# Antibody Fv variants against the PH domain of Ras GTPase-activating protein 1

The target is the PH domain of Ras GTPase-activating protein 1 from Bos taurus.

Target sequence: NIVKKGYLLKKGKGKRWKNLYFILEGSDAQLIYFESEKRATKPKGLIDLSVCSVYVVHDSLFGRPNCFQIVVQHFSEEHYIFYFAGETPEQAEDWMKGLQAFCN

Starting Fv, with the heavy (H:) and light (L:) chains each numbered sequentially: VH: QVQLVQSGAEVKKPGASVKVSCKASGYTPFFSDIHWVRQAPGQGLEWMGRIRALSGYTKYAPRLQDRVTMTRDTSTSTVYMELSSLRSEDTAVYYCARSFYTFDNFDRSLYYWGQGTTVTVSS VL: DVVMTQSPLSLPVTLGQPASISCKSSQSVLYLGVYDDLNWFQQRPGQSPRRLIYKVSDRASGVPDRFSGSGSGTDFTLKISRVEAEDVGVYYCMQSEQAPFTFGQGTRLEIK

All structures and effects on binding reported here come from computation rather than experiment.

## H:K59Y

The CDR-H2 mutant H:K59Y ranks far worse than the starting design, which remains the baseline. H:Lys59 forms a salt bridge with target Asp28 and a hydrogen bond to the backbone of target Ser27. The mutant cannot be placed reliably on the target, but the likely cost is the loss of a positive charge facing this acidic loop.

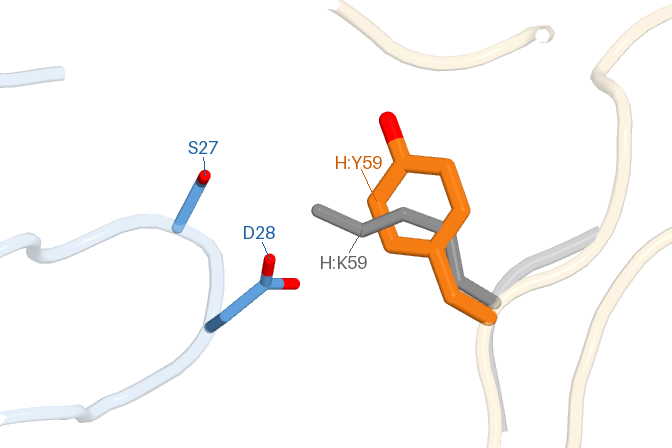
H:K59Y overlaid on the baseline pose near target Ser27 and Asp28, with the old side chain in gray, the new one in orange and target residues in blue. Throughout, dashed lines are the polar contacts of just the one model drawn; some don't hold up in repeat predictions, and the text doesn't count them.

## H:F106Y

H:F106Y, in CDR-H3, is predicted to be tolerated, with essentially no change in rank. H:Phe106 lies against target Ile32, Pro43, Gly45 and Leu46. Tyrosine keeps these contacts except that with Gly45, and its hydroxyl finds no steady hydrogen-bond partner in this model. The shared aromatic ring appears to do the work, and the baseline keeps phenylalanine.

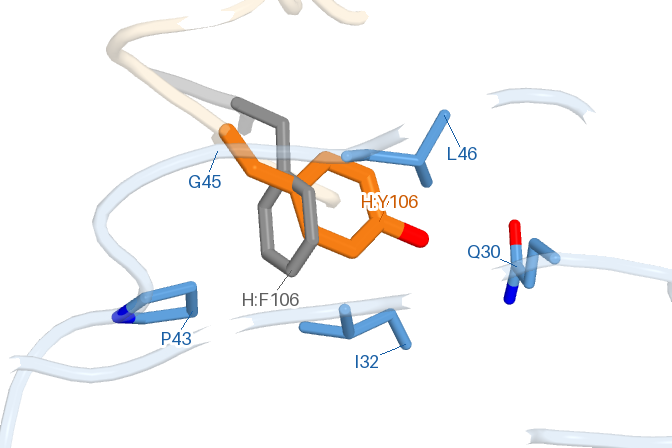
H:F106Y with target Gln30, Ile32, Pro43, Gly45 and Leu46.

## L:V34F

With L:V34F in CDR-L1, predicted binding is stronger. L:Val34 touches target Phe34 and Thr41 and shares a main-chain hydrogen bond with target Ala40. Phenylalanine preserves these interactions and also reaches target Tyr21, Ile23, Glu37 and Lys38. The larger ring probably covers nonpolar strand surface and an adjoining loop that valine leaves exposed. This mutant becomes the baseline.

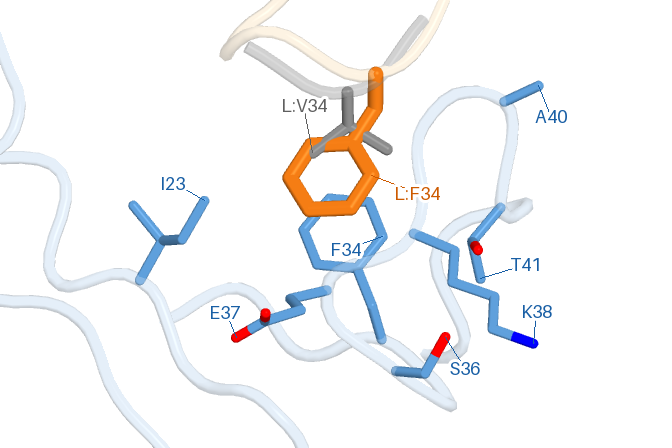
L:V34F among target Ile23, Phe34, Glu37, Lys38, Ala40 and Thr41.

## L:Y31V

L:Y31V is predicted to be severely damaging. In the baseline, this CDR-L1 tyrosine rests on target Ile32, a strand residue also contacted by H:Phe106. Valine is hydrophobic but may be too short to reach it. The mutant yields no dependable complex in which to check this interpretation, and tyrosine is retained.

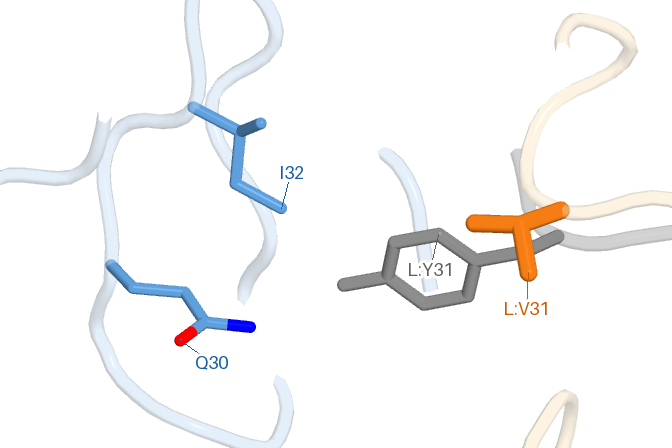
L:Y31V beside target Gln30 and Ile32.

## H:F100P + H:N105Y

The CDR-H3 double mutant H:F100P + H:N105Y ranks level with the baseline. Neither phenylalanine nor proline at H:100 makes a persistent target contact. H:Tyr105 keeps the hydrogen bond that H:Asn105 makes with target Lys44, as is reasonable for a bond between backbone atoms. H:Asp104 gains a hydrogen bond to target Tyr33, without evident net benefit. The pair is not carried forward.

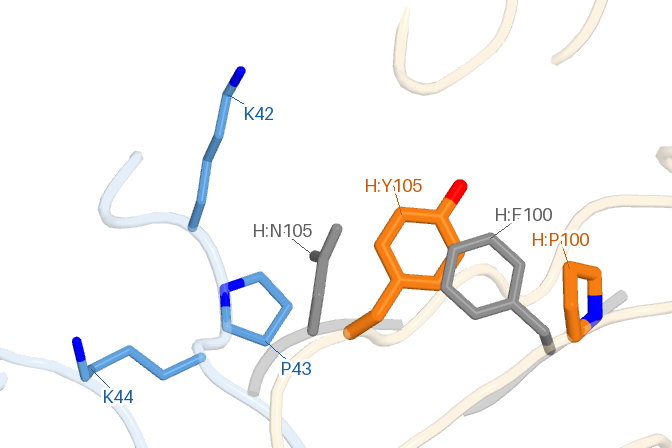
H:F100P + H:N105Y with target Lys42, Pro43 and Lys44.

## H:L54A

Shortening a CDR-H2 side chain through H:L54A is predicted to be advantageous. H:Leu54 sits against target Val51, His74 and Phe75, whereas alanine only grazes target Asp48, Val51 and Phe75. The reduced contact does not itself explain the gain. Leucine may crowd this surface, with a methyl group letting the loop settle more comfortably. H:Ala54 joins L:Phe34 in the baseline.

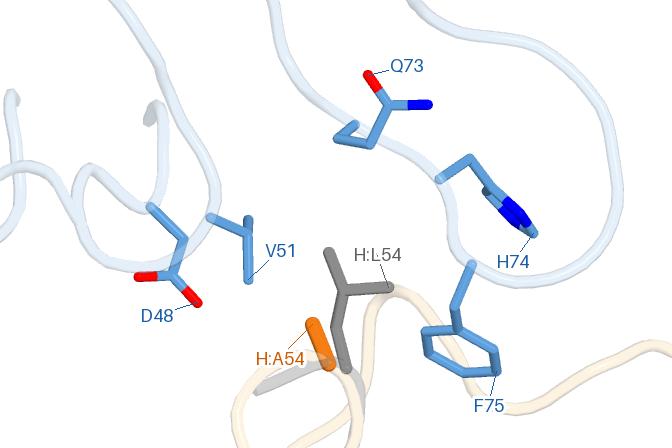
H:L54A near target Asp48, Val51, Gln73, His74 and Phe75.

## L:L32Q

Predicted binding is much weaker for L:L32Q. L:Leu32, in CDR-L1, makes hydrophobic contact with target Ile2 and Ile23. Glutamine is similar in size but ends in a polar amide, which would be costly to bury against isoleucines. This remains an inference because the mutant's placement is uncertain. Leucine stays.

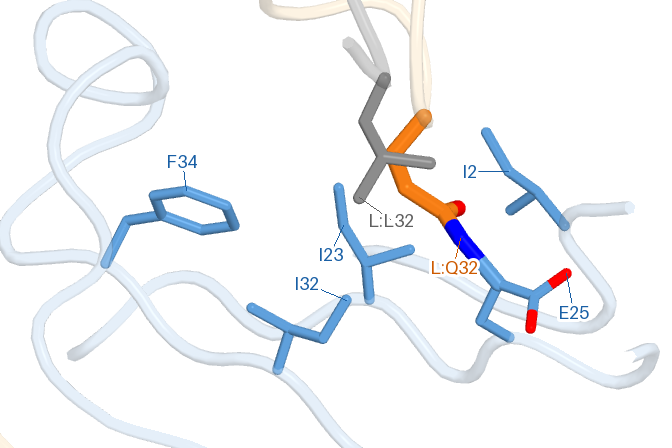
L:L32Q with target Ile2, Ile23, Glu25, Ile32 and Phe34.

## H:F30Q + H:T102L

Together, H:F30Q + H:T102L rank lower than the baseline. In CDR-H1, H:Phe30 covers target Val72, His74 and Phe75; glutamine loses Val72 but adds a hydrogen bond to target Ser76. In CDR-H3, H:Thr102 has a main-chain hydrogen bond with target Leu46, while leucine only brushes target Gly45 and Leu46.

H:Lys59 also gains a bond to the backbone of target Ser27, yet the new polar contacts apparently fail to compensate. Loss of the aromatic ring, loss of the backbone pairing, or both could be responsible. Neither replacement is kept.

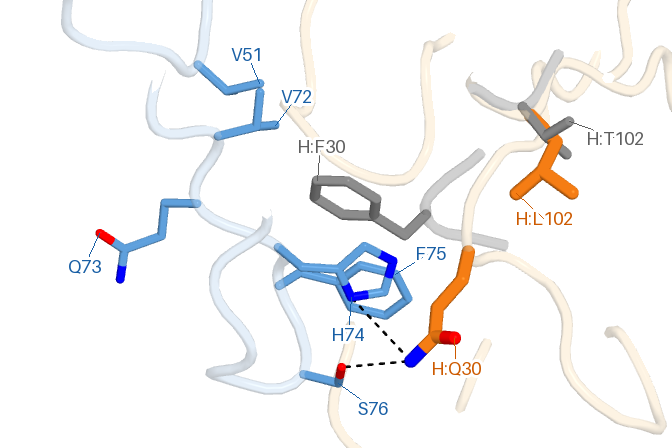
H:F30Q + H:T102L with target Val51, Val72, Gln73, His74, Phe75 and Ser76.

## H:F103Y

The conservative CDR-H3 replacement H:F103Y ranks worse. H:Phe103 occupies a hydrophobic patch formed by target Ile47, Val72, Tyr80 and Phe82, and its backbone hydrogen-bonds to target Tyr33. Tyrosine retains that bond and most of the packing but loses Val72. The hydroxyl probably suits these nonpolar surroundings poorly and shifts the ring, so the baseline is unchanged.

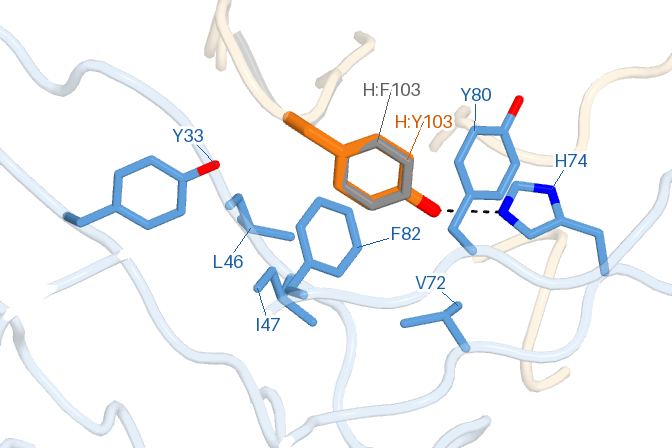
H:F103Y among target Tyr33, Ile47, Val72, Tyr80 and Phe82.

## H:Y101W + H:N105Y

H:Y101W + H:N105Y, both in CDR-H3, rank higher than the baseline. H:Tyr101 contacts target Leu46, and the broader tryptophan ring extends to target Asp48 as well. H:Tyr105 again preserves the backbone bond with target Lys44, while H:Phe31 loses its contact with target Tyr80.

The wider reach of tryptophan is a plausible explanation, since the earlier pair containing H:N105Y is neutral. However, neither replacement is tested alone, so the gain belongs to the pair. Both enter the baseline.

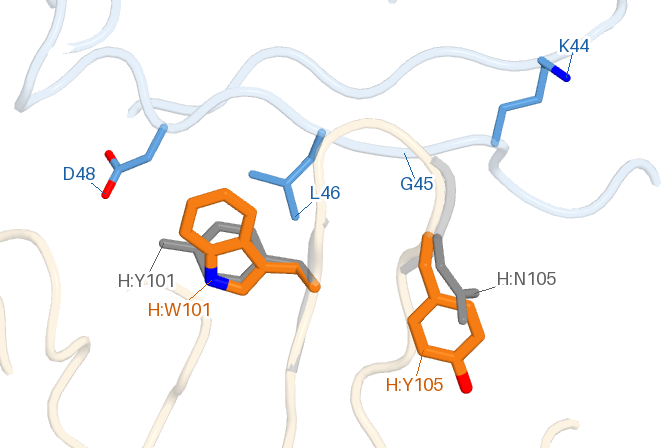
H:Y101W + H:N105Y along target Lys44, Gly45, Leu46 and Asp48.

## H:T28I + L:F34I

Predicted binding is about the same with H:T28I + L:F34I. Position H:28, in CDR-H1, makes no lasting target contact with either side chain. L:Ile34 retains target Tyr21, Phe34 and Thr41 and the backbone bond with Ala40, but gives up Ile23, Glu37 and Lys38.

Meanwhile, L:Leu32 gains contact with target Ile32 and Phe34, and L:Tyr35 with target Phe34. These neighbors may make up for the smaller side chain. The baseline keeps H:Thr28 and L:Phe34.

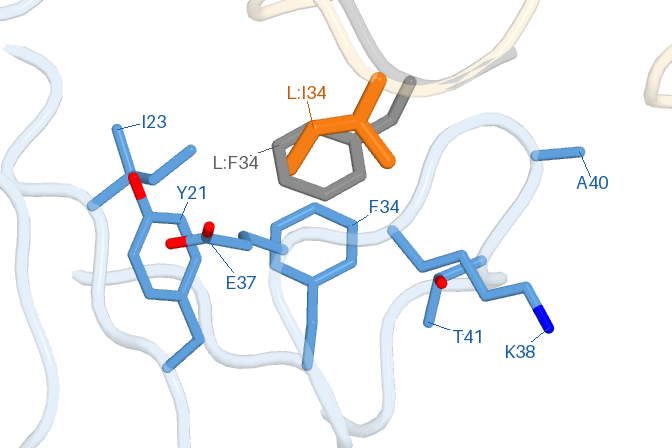
L:F34I with target Tyr21, Ile23, Phe34, Glu37, Lys38, Ala40 and Thr41.

## L:L32W

The mutant L:L32W is predicted to be damaging. Tryptophan keeps leucine's contacts with target Ile2, Ile23 and Glu25 and adds target Asn1, but nearby L:Phe34 loses target Thr41. The bulky indole may disturb the fit of CDR-L1. Taken with L:L32Q, this suggests a preference for a nonpolar side chain of moderate size, and leucine is retained.

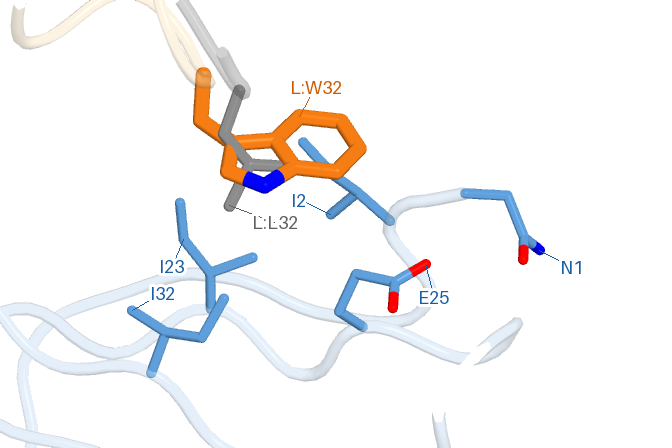
L:L32W beside target Asn1, Ile2, Ile23, Glu25 and Ile32.

## H:F30V + H:A54L

The combination H:F30V + H:A54L ranks worse. In the current baseline, H:Phe30 lies over target Gln73, His74 and Phe75, and valine no longer reaches Gln73. Leucine at H:54 replaces alanine's glancing contacts with fuller ones against target Val51, His74 and Phe75. Because this reverses an individually favorable replacement, it probably contributes to the decline, although the share due to H:F30V is unresolved. Neither is adopted.

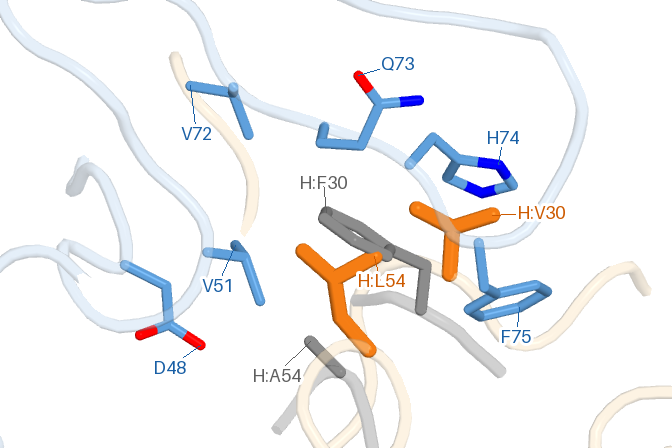
H:F30V + H:A54L near target Asp48, Val51, Val72, Gln73, His74 and Phe75.

## H:R52Y

H:R52Y ranks far lower than the baseline. H:Arg52, in CDR-H2, hydrogen-bonds to target Gln30, near the acidic target residues Asp28 and Asp48. Tyrosine lacks arginine's charge and flexible reach, and probably cannot reproduce this interaction. No trustworthy bound arrangement emerges for the mutant, and arginine stays.

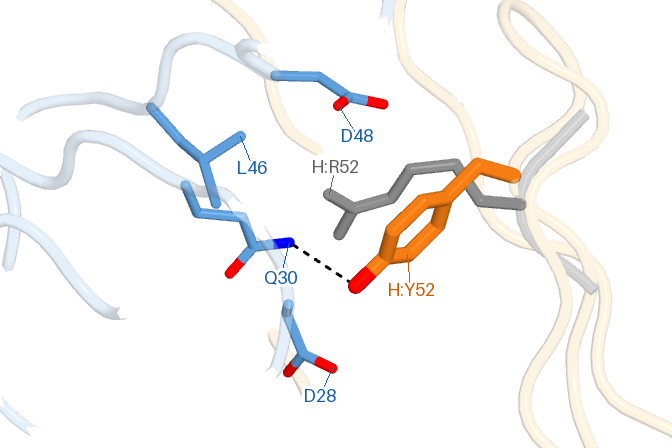
H:R52Y with target Asp28, Gln30, Leu46 and Asp48.

## H:F106Y in the current baseline

Introduced into the current baseline, H:F106Y ranks better. As before, the ring keeps target Ile32, Pro43 and Leu46 and loses Gly45, but the tyrosine now also hydrogen-bonds to target Gln30. That bond plausibly separates this result from the earlier neutral one. The intervening replacements may position the hydroxyl more favorably, though the contacts do not show how. The replacement is carried forward.

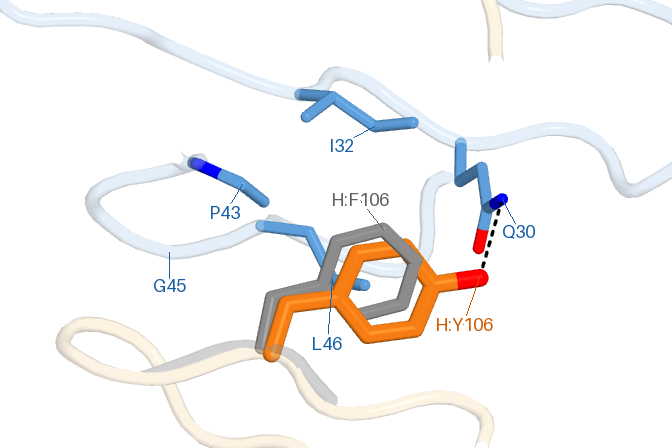
H:F106Y beside target Gln30, Ile32, Pro43, Gly45 and Leu46.

## Final design and target preferences

The best design overall carries H:L54A + H:Y101W + H:N105Y + H:F106Y + L:V34F. It ranks far better than the starting Fv, and its interface is modelled with confidence.

Final sequences: VH: QVQLVQSGAEVKKPGASVKVSCKASGYTPFFSDIHWVRQAPGQGLEWMGRIRAASGYTKYAPRLQDRVTMTRDTSTSTVYMELSSLRSEDTAVYYCARSFWTFDYYDRSLYYWGQGTTVTVSS VL: DVVMTQSPLSLPVTLGQPASISCKSSQSVLYLGFYDDLNWFQQRPGQSPRRLIYKVSDRASGVPDRFSGSGSGTDFTLKISRVEAEDVGVYYCMQSEQAPFTFGQGTRLEIK

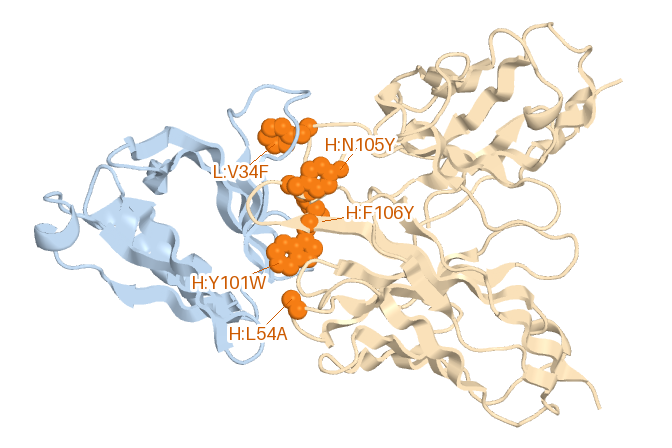
The whole final complex, with the target in pale blue, the binder in pale orange and side chains that differ from the start as orange spheres.

The predictions favor a CDR-H3 that pairs its backbone with target Lys44 and Leu46, through H:105 and H:102, and lays aromatic rings on the surrounding surface. Phenylalanine suits H:103, which faces the nonpolar patch around target Ile47 and Phe82. Tyrosine is preferred at H:106 when it can bond to target Gln30, and H:Trp101 and H:Tyr105 are favored as a pair.

In CDR-H2, the models favor basic residues facing target Asp28 and Gln30, namely H:Lys59 and H:Arg52, alongside the untested salt bridge from H:Arg50 to Asp28. Near target His74 and Phe75, a small residue is preferred at H:54, while support for phenylalanine at H:30 comes only from double mutants. CDR-L1 does best with hydrophobic coverage of target Ile2, Ile23, Ile32 and Phe34: tyrosine at L:31, leucine at L:32 and phenylalanine at L:34, where isoleucine is also tolerated in a double mutant.

The largest predicted penalties come from exchanging H:Lys59 or H:Arg52 for tyrosine, shrinking L:Tyr31 to valine, or making L:32 polar. The predictions also disfavor extra bulk at L:32 or H:54 and a hydroxyl on the ring at H:103.